# Substitutions in an antibody Fv designed against an ANTAR domain-containing response regulator

The target was an ANTAR domain-containing response regulator from unclassified Acutalibacter.

Target sequence: MMVLEEQVYHMLVISGQDKFNRALLGVLPGVFRAHTCFAKSISQGRGLLADRAFDFVLVNSPLPDGAGLGFAVDISGSRERVVVLMVRAELWGEAYARTAIHGVFTLGKPLSRPGMDQALRWMVSAREKLRQVEKRTLSLEEKMAEIRLVNRAKWILIESCGMDEPQAHRHLEKLAMNHGVTKGQAAQKILEGEFV

Starting Fv, numbered sequentially along each chain: VH: EVQLVESGGGLVQPGGSLRLSCAASGFTVGDYTIHWVRQAPGKGLEWVAEFLDSAGITYYADSVKGRFTISADTSKNTAYLQMNSLRAEDTAVYYCARQQIFDVGGELVPVIAYWGQGTLVTVSS VL: DIQMTQSPSSLSASVGDRVTITCRASQSIDDDLAWYQQKPGKAPKLLIYSASTLQSGVPSRFSGSRSGTDFTLTISSLQPEDFATYYCQQHDSLPLTFGQGTKVEIK

This is the structural model for those sequences.
Amino acid sequence: MMVLEEQVYHMLVISGQDKFNRALLGVLPGVFRAHTCFAKSISQGRGLLADRAFDFVLVNSPLPDGAGLGFAVDISGSRERVVVLMVRAELWGEAYARTAIHGVFTLGKPLSRPGMDQALRWMVSAREKLRQVEKRTLSLEEKMAEIRLVNRAKWILIESCGMDEPQAHRHLEKLAMNHGVTKGQAAQKILEGEFV
Amino acid sequence: EVQLVESGGGLVQPGGSLRLSCAASGFTVGDYTIHWVRQAPGKGLEWVAEFLDSAGITYYADSVKGRFTISADTSKNTAYLQMNSLRAEDTAVYYCARQQIFDVGGELVPVIAYWGQGTLVTVSS
Amino acid sequence: DIQMTQSPSSLSASVGDRVTITCRASQSIDDDLAWYQQKPGKAPKLLIYSASTLQSGVPSRFSGSRSGTDFTLTISSLQPEDFATYYCQQHDSLPLTFGQGTKVEIK
């Protein structure tokens, strides 16, 4: 498995079957083993998800308290996690049809070693794609916040200091350049009543 | 070749402590589940505990829970069983053993497959 | 906990005999049963796992079968080296549990 040594992945396995859990631990790469938690029921899994963040949630259907399909859909809404639903191979088609549009991955049982290795690689890629989307969203929000801040500062310079818009813009740019700060930071100082 | 060699057994007073070692060769101890199984003199086999070091996951039999602790030192490729608050009924030959994951009909099955030769622990006043 | 009950506790047989040892689980364990051979003063040796799968290097005279929760180890033609105590062990659920053992003695 390609080494993503800087990235630690936390996995929650929701499974009531000791044999499955012991076999899974025996075949997981070491980087996953150190950060894998187990829940024996849907209810216990919900409790852990409320307390901690997990990059991956594997739901080994069925559980003592339900089949797990609806649960997998419920928790797949978070952009911070990849959800995998594991079902008997003969049930796979129905499970896929009901869950795939919600972003739930489906894997048929019994568990093969090559199949698990491939699934883990795809799960890592999916998780990293989600991380990239989240980073882009935050960057856009930061840029929009800066634009609003700059526009408010320009308004103050126009209204209170008698500048026109080009003068206010240039003044703000000069303040940022002269003080070695961003335009947002310069705008903040203007809003706080500080002038060059 | 997979080999496990236990050591550290001996005579100890009730309430005392003892640490058993399981030196592994032919595999990396942190990558496989290690089991401890004991056999009282003239009696059958009793599972004691299992440990997967790379996962930090342990399970103990109720008879030893709270008194025994498994650990490993990967630099020495050795697993340990720390036994505290020892009782007369803990007298046994202690085996360490390695689990193997077998593929049976496309299903992965965990089985205790390789055993050490054992070390005797005697708890007596 | 899953109890494993072996029978008989001991038996005597001659070289060449067919030997059958049984093990009953207190609940369903699917095919998750292993058989071990232990000679005096030695560690157990894995013979069979998943009820009927023979471990590598184990002679074909050893076989295992299952009927519900009843499991059987068969030695088709007993050899002198087969004098030992045999244990069943369920590998389905924690805690892992063993049968009490069956001692096979040669007449």
């Amino acid at each position: 498995m390609m080494v993503l040594e800087e990235q630690v992945y936390h996995m929650l396995v929701i499974s009531g079957q000791d044999k499955f859990n012991r076999a899974l631990l025996g075949v997981l790469p070491g980087v996953f083993r150190a950060h894998t938690c187990f829940a024996k029921s849907i209810s216990q899994g919900r409790g852990l998800l409320a307390d901690r963040a997990f990059d991956f949630v594997l739901v080994n259907s069925p559980l003592p308290d339900g089949a797990g399909l609806g649960f997998a859909v419920d928790i797949s809404g978070s952009r911070e996690r990849v959800v995998v639903l594991m079902v008997r191979a003969e049930l796979w088609g129905e499970a896929y049809a009901r869950t795939a549009i919600h972003g739930v991955f489906t894997l048929g049982k019994p568990l093969s070693r090559p199949g698990m290795d491939q699934a883990l690689r795809w799960m890592v890629s999916a998780r990293e794609k989600l991380r990239q989307v989240e980073k882009r969203t935050l960057s856009l929000e930061e840029k929009m916040a800066e634009i609003r801040l700059v526009n408010r500062a320009k308004w103050i310079l126009i209204e209170s200091c008698g500048m026109d818009e080009p003068q206010a813009h240039r003044h703000l740019e000069k303040l940022a350049m002269n003080h070695g700060v961003t335009k947002g930071q310069a705008a903040q100082k203007i809003l706080e009543g500080e002038f060059v | 070749e997979v080999q496990l060699v236990e050591s550290g057994g001996g005579l100890v007073q009730p309430g005392g402590s003892l640490r058993l070692s399981c030196a592994a060769s032919g595999f990396t101890v942190g990558d496989y589940t290690i089991h401890w199984v004991r056999q009282a003199p003239g009696k059958g086999l009793e599972w004691v505990a299992e440990f997967l070091d790379s996962a930090g996951i342990t399970y103990y039999a109720d008879s030893v829970k709270g008194r025994f602790t498994i650990s490993a030192d990967t630099s020495k490729n050795t697993a340990y069983l720390q036994m505290n608050s020892l009782r007369a009924e803990d007298t046994a030959v202690y085996y360490c053993a390695r689990q193997q994951i077998f593929d049976v009909g496309g299903e992965l099955v965990p089985v205790i497959a390789y055993w050490g030769q054992g070390t005797l622990v005697t708890v007596s006043s | 906990d899953i109890q494993m009950t072996q029978s008989p506790s001991s038996l005597s047989a001659s070289v060449g005999d067919r030997v059958t040892i049984t093990c009953r689980a207190s609940q369903s364990i699917d095919d998750d049963l292993a058989w071990y051979q232990q000679k005096p003063g030695k560690a157990p040796k894995l013979l069979i796992y998943s009820a009927s799968t023979l471990q590598s290097g184990v002679p074909s005279r050893f076989s295992g079968s299952r009927s519900g929760t009843d499991f059987t180890l068969t030695i088709s033609s007993l050899q002198p080296e087969d004098f030992a105590t045999y244990y069943c062990q369920q590998h389905d659920s924690l805690p892992l549990t063993f049968g009490q053992g069956t001692k096979v003695e040669i007449k």

All structures and outcomes were computational predictions, and none was tested experimentally.

## Step 1: heavy Gly54, heavy Glu57 and light Arg53

Introducing glycine in place of heavy Ser54, glutamate in place of heavy Ile57 and arginine in place of light Thr53 greatly decreased predicted affinity. Ser54 had hydrogen-bonded to target Arg33 and Ala34, Ile57 had rested against target Leu25 and Phe38, and Thr53 had made no stable contact. The variant could not be placed reliably, perhaps because a carboxylate suited that hydrophobic patch poorly.

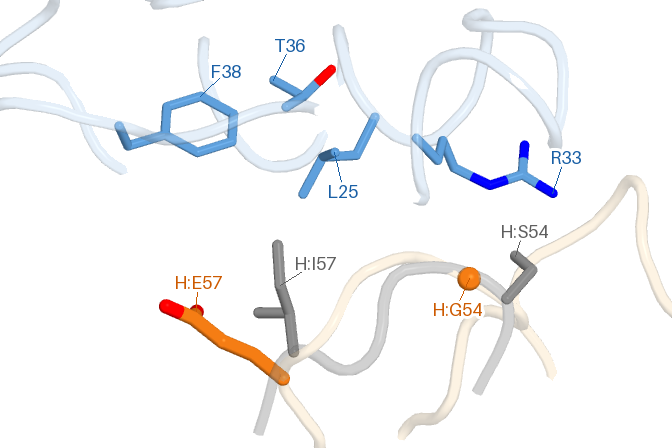
Heavy Gly54 and Glu57 (orange) in place of Ser54 and Ile57 (gray), with target Leu25, Arg33, Thr36 and Phe38 (blue). Dashes in these pictures mark polar contacts in a single prediction; only those that persist from model to model count as bonds in the text.

## Step 2: light Glu32, Tyr94 and Lys96

For glutamate in place of light Asp32, tyrosine in place of light Leu94 and lysine in place of light Leu96, predicted binding was far lower. Asp32 had formed a salt bridge with target Lys19, and both leucines had touched target Arg22. No dependable binding mode emerged; repulsion between Lys96 and Arg22 was one possible cause.

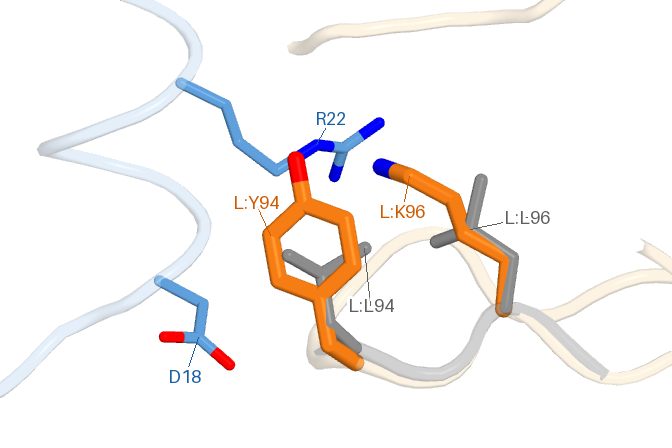
Light Tyr94 and Lys96, overlaid on the earlier pose, with target Asp18 and Arg22.

## Step 3: heavy Glu99, heavy Leu101 and light Arg94

The mutant with glutamate in place of heavy Gln99, leucine in place of heavy Ile101 and arginine in place of light Leu94 was predicted to bind more avidly and became the running best. Arg94 kept a backbone hydrogen bond to target Asp18 and added packing and a salt bridge there, while light Ser93 also met Asp18. Leu101 lay against target Ala23 and Gly26, where isoleucine had covered Gly26 and Val27.

Target Arg22 gained a hydrogen bond from the light Asp92 backbone but lost contacts with heavy Glu50, heavy residue 99 and light Leu96, and had Arg94's like charge nearby. The gains at Asp18 may have outweighed these costs, although no substitution was tested alone.

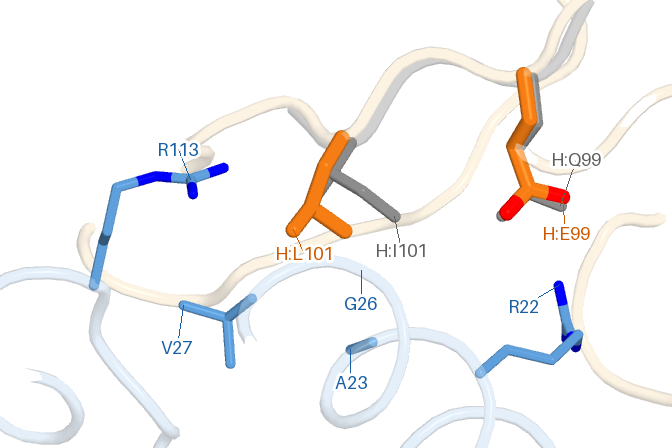
Heavy Leu101 and Glu99, with target Arg22, Ala23, Gly26 and Val27.

## Step 4: heavy Ile31, light Asn91 and light Asp93

Introducing isoleucine in place of heavy Asp31, asparagine in place of light His91 and aspartate in place of light Ser93 sharply decreased modelled affinity. Asp31 had no persistent contact by then, the His91 backbone had bonded to target Arg22, and Ser93 had touched target Asp18. The complex became uncertain, possibly because Asp93 brought a negative charge beside Asp18.

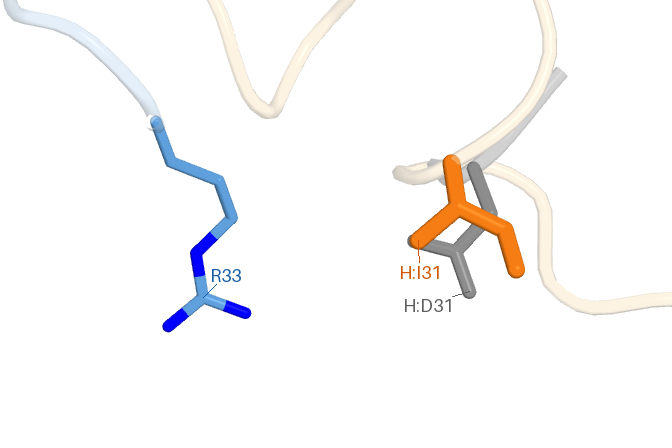
Isoleucine in place of heavy Asp31, with target Arg33.

## Step 5: light Glu92

For glutamate in place of light Asp92, predicted binding was about steady, and the substitution was not kept. Both residues hydrogen-bonded to target Arg22 through the backbone, which probably made the extra side-chain length unimportant.

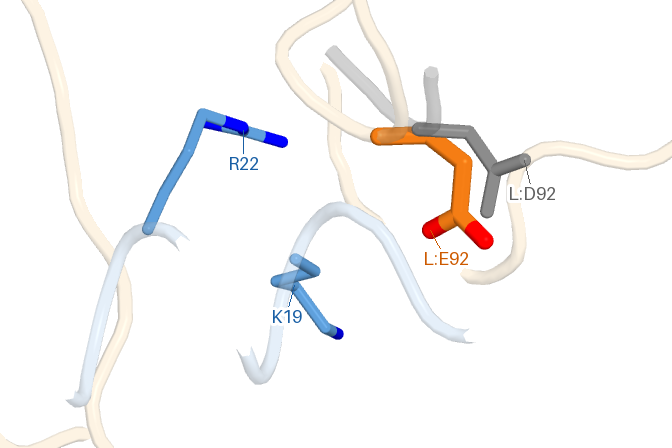
Glutamate in place of light Asp92, with target Lys19 and Arg22.

## Step 6: heavy Tyr55, heavy Phe107 and light Glu32

The mutant with tyrosine in place of heavy Ala55, phenylalanine in place of heavy Glu107 and glutamate in place of light Asp32 was expected to bind far less avidly than the running best. Ala55 had grazed target Leu25 and Ala34, while Glu107 and Asp32 had both formed salt bridges with target Lys19. Removing one acid and lengthening the other may have disrupted that pairing, but no reliable structure was obtained.

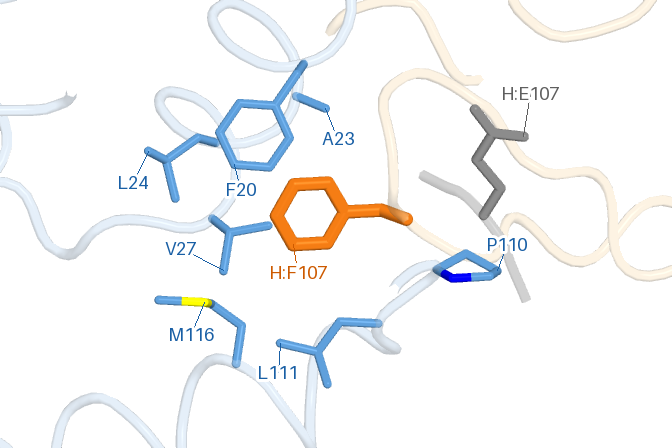
Phenylalanine in place of heavy Glu107, with target Phe20, Ala23, Leu24 and Pro110.

## Step 7: heavy Gln101, light Asn92 and light Phe94

Introducing glutamine in place of heavy Leu101, asparagine in place of light Asp92 and phenylalanine in place of light Arg94 greatly decreased computed affinity. The binder's position was unresolved. Phenylalanine could not preserve the salt bridge to target Asp18, and polar glutamine may have suited target Ala23 and Gly26 less well than leucine.

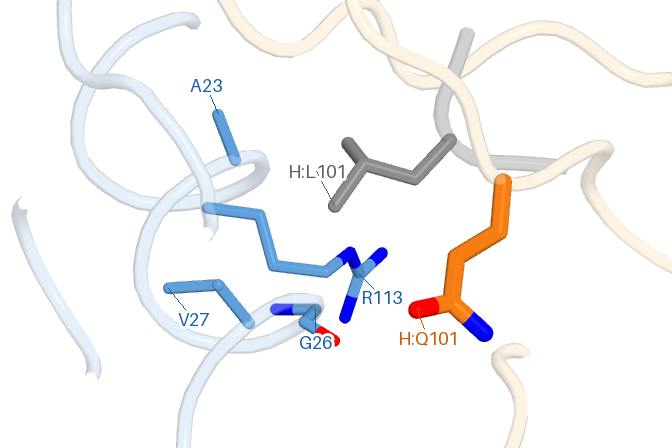
Heavy Gln101, overlaid on the earlier pose, with target Ala23, Gly26 and Val27.

## Step 8: heavy Tyr31

For tyrosine in place of heavy Asp31, predicted binding was much lower. Tyrosine made a backbone hydrogen bond to target Arg33 where aspartate had lacked a lasting contact, so the contacts did not explain the loss.

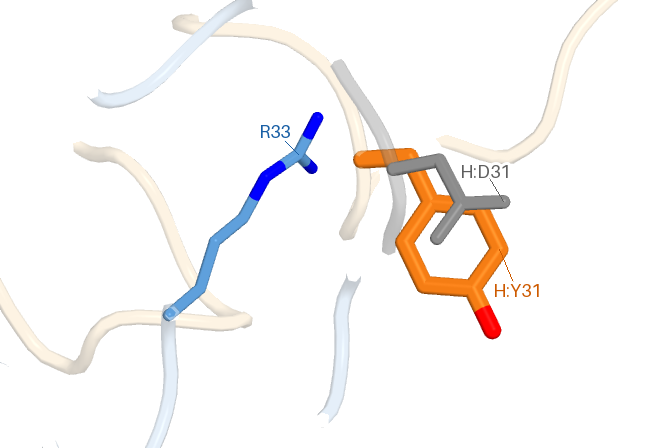
Tyrosine in place of heavy Asp31, with target Arg33.

## Step 9: heavy Ala54, Arg101 and Asp108

The heavy-chain mutant with alanine in place of Ser54, arginine in place of Leu101 and aspartate in place of Leu108 was predicted to bind far less avidly. Ser54 had only brushed the target, whereas Leu101 had covered target Ala23 and Gly26, and Leu108 target Ser112 and Arg113. Putting charges at two nonpolar packing positions may explain why no convincing complex formed.

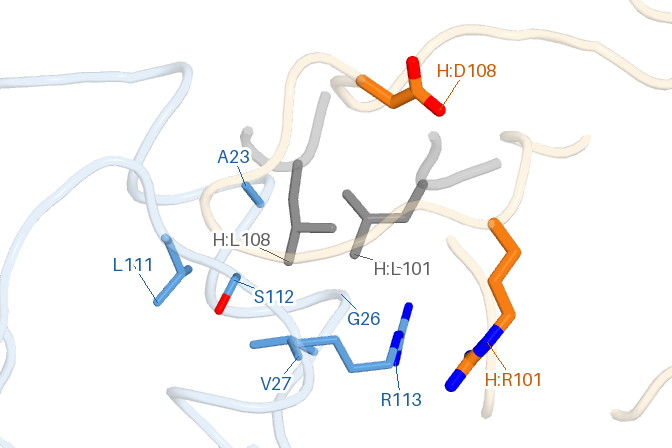
Heavy Arg101 and Asp108, overlaid on the earlier pose, with target Ala23, Gly26, Ser112 and Arg113.

## Step 10: heavy Glu110, light Asn92 and light Asn94

Introducing glutamate in place of heavy Pro110 and asparagine in place of both light Asp92 and light Arg94 sharply decreased predicted affinity. All three original residues had contacted target Arg22. The variant had no dependable orientation, perhaps reflecting the loss of proline's rigidity or of the Arg94 salt bridge to target Asp18.

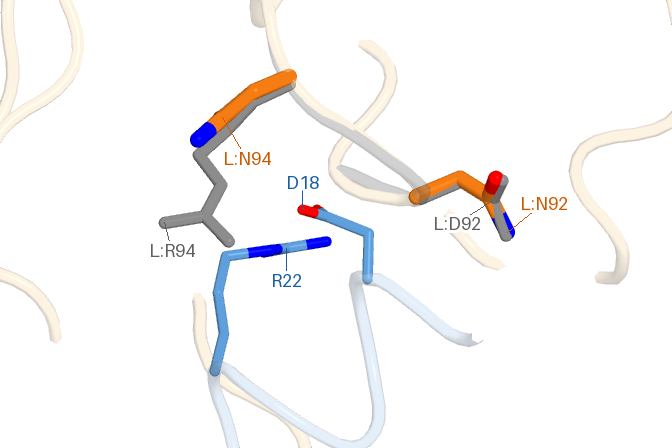
Light Asn92 and Asn94, overlaid on the earlier pose, with target Asp18 and Arg22.

## Step 11: heavy Asp54, heavy Leu106 and light Ser94

For aspartate in place of heavy Ser54, leucine in place of heavy Gly106 and serine in place of light Arg94, modelled binding was far lower. Gly106 had skimmed target Pro110, Leu111 and Ser112, where leucine may have been crowded, and serine offered no charge to pair with target Asp18. The new contacts could not be established.

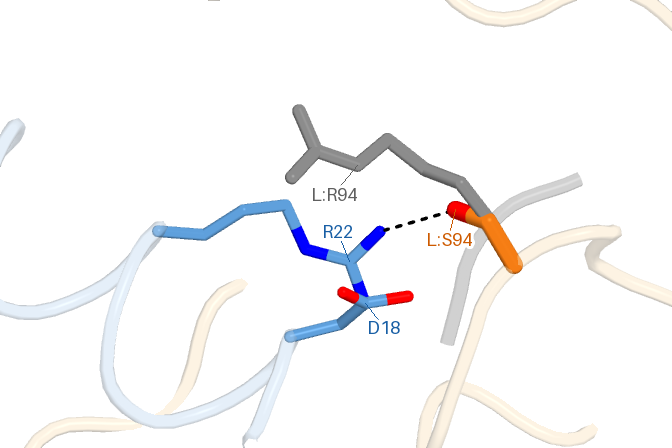
Serine in place of light Arg94, with target Asp18 and Arg22.

## Step 12: heavy Asp54, Trp55 and Ile108

The heavy-chain mutant with aspartate in place of Ser54, tryptophan in place of Ala55 and isoleucine in place of Leu108 was expected to bind much less avidly. Its placement was uncertain. Tryptophan may have been too bulky where Ser54 and Ala55 had lightly met target Ala34, and isoleucine's branching may have disturbed packing against target Ser112 and Arg113.

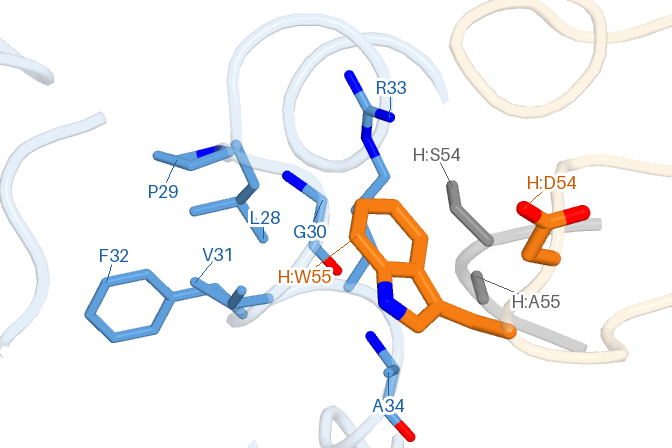
Heavy Trp55 and Asp54, overlaid on the earlier pose, with target Leu28 through Ala34.

## Step 13: heavy Leu54

Introducing leucine in place of heavy Ser54 greatly decreased predicted affinity. Leucine pressed against target Pro29 and Arg33, whereas serine had scarcely reached Arg33 and Ala34. The added packing did not explain the loss, although a larger side chain might have held the loop away from the target strand.

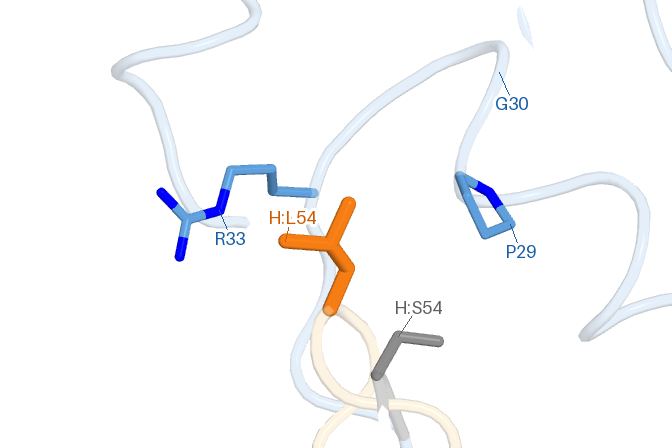
Leucine in place of heavy Ser54, with target Pro29, Gly30 and Arg33.

## Step 14: heavy Ser30, Gly54 and Ile101

For serine in place of heavy Gly30, glycine in place of heavy Ser54 and isoleucine in place of heavy Leu101, computed binding was lower. Ser30 and Gly54 made only glancing contacts with target Pro29 and Ala34, respectively. Ile101 retained target Gly26 but lost Ala23, a possible cost. Elsewhere, heavy Asp103 gained target Ser112 and Arg113, heavy Pro110 gained target Lys19, and heavy Glu107 left target Pro110, so the contacts gave no clear explanation.

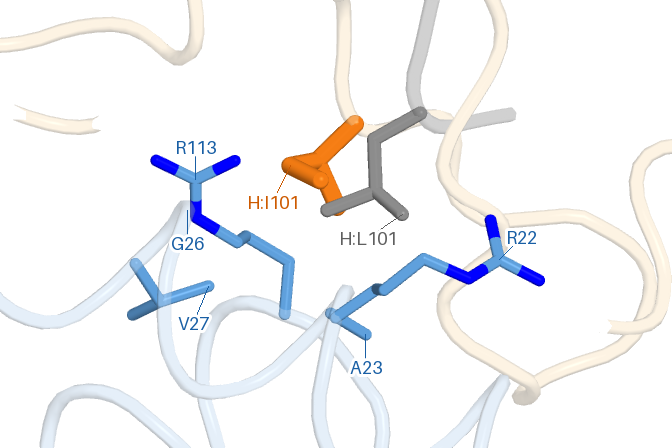
Isoleucine in place of heavy Leu101, with target Ala23, Gly26 and Val27.

## Step 15: heavy Val57

The mutant with valine in place of heavy Ile57 was predicted to bind more avidly than the running best and was kept. Valine preserved the packing against target Leu25 and Phe38 and added Thr36. Heavy Ala55 gained backbone hydrogen bonds to target Thr36, and heavy Asp53 a salt bridge to target Arg33, although heavy Glu107 lost contact with target Pro110. Removing one carbon plausibly let the CDR-H2 loop settle closer to the target strand while keeping the patch hydrophobic.

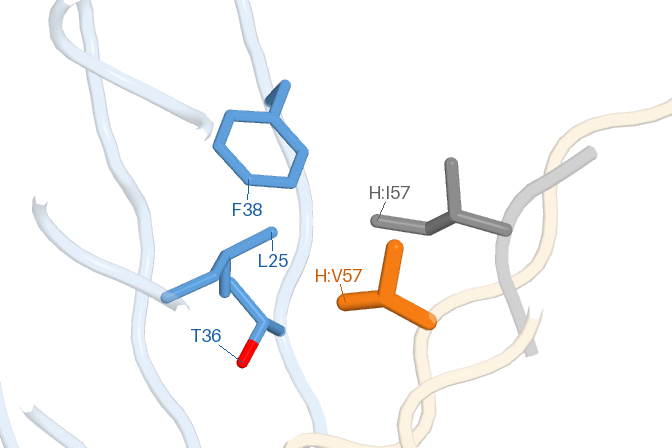
Valine in place of heavy Ile57, with target Leu25, Thr36 and Phe38.

## Final design

The best design combined heavy Glu99, heavy Leu101 and light Arg94 from step 3 with heavy Val57 from step 15. It was predicted to bind far better than the starting Fv, with a confidently modelled interface.

Final sequence: VH: EVQLVESGGGLVQPGGSLRLSCAASGFTVGDYTIHWVRQAPGKGLEWVAEFLDSAGVTYYADSVKGRFTISADTSKNTAYLQMNSLRAEDTAVYYCAREQLFDVGGELVPVIAYWGQGTLVTVSS VL: DIQMTQSPSSLSASVGDRVTITCRASQSIDDDLAWYQQKPGKAPKLLIYSASTLQSGVPSRFSGSRSGTDFTLTISSLQPEDFATYYCQQHDSRPLTFGQGTKVEIK

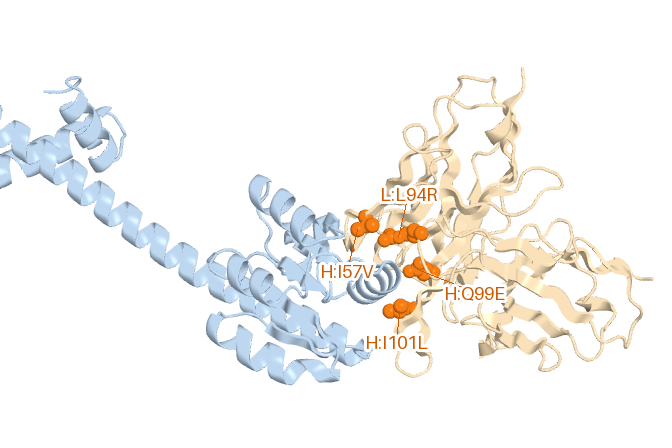
The final complex, with the target pale blue, the binder pale orange and the substituted side chains as orange spheres.

At the target's charged helical surface, the predictions favored complementary charges: light Arg94 for target Asp18, and light Asp32 and heavy Glu107 for target Lys19. Target Arg22 was held by heavy Pro110 and the backbones of light His91 and Asp92, the latter tolerating glutamate. Nonpolar packing was also favored, from heavy Leu101 against target Ala23, Gly26 and Val27 and from heavy Leu108 against target Arg113. Most of these preferences were inferred from grouped substitutions.

Along the target strand, the predictions favored compact residues: hydrophobic heavy Val57 against target Leu25, Thr36 and Phe38, and heavy Ser54, Ala55 and Gly56 bonding through their backbones to target Ala34 and Thr36, with heavy Asp53 paired to target Arg33. They argued against leucine at heavy 54 and tyrosine at heavy 31, even though both added contacts, and against combinations that put charges at hydrophobic heavy-chain positions or removed the salt bridges to target Asp18 and Lys19.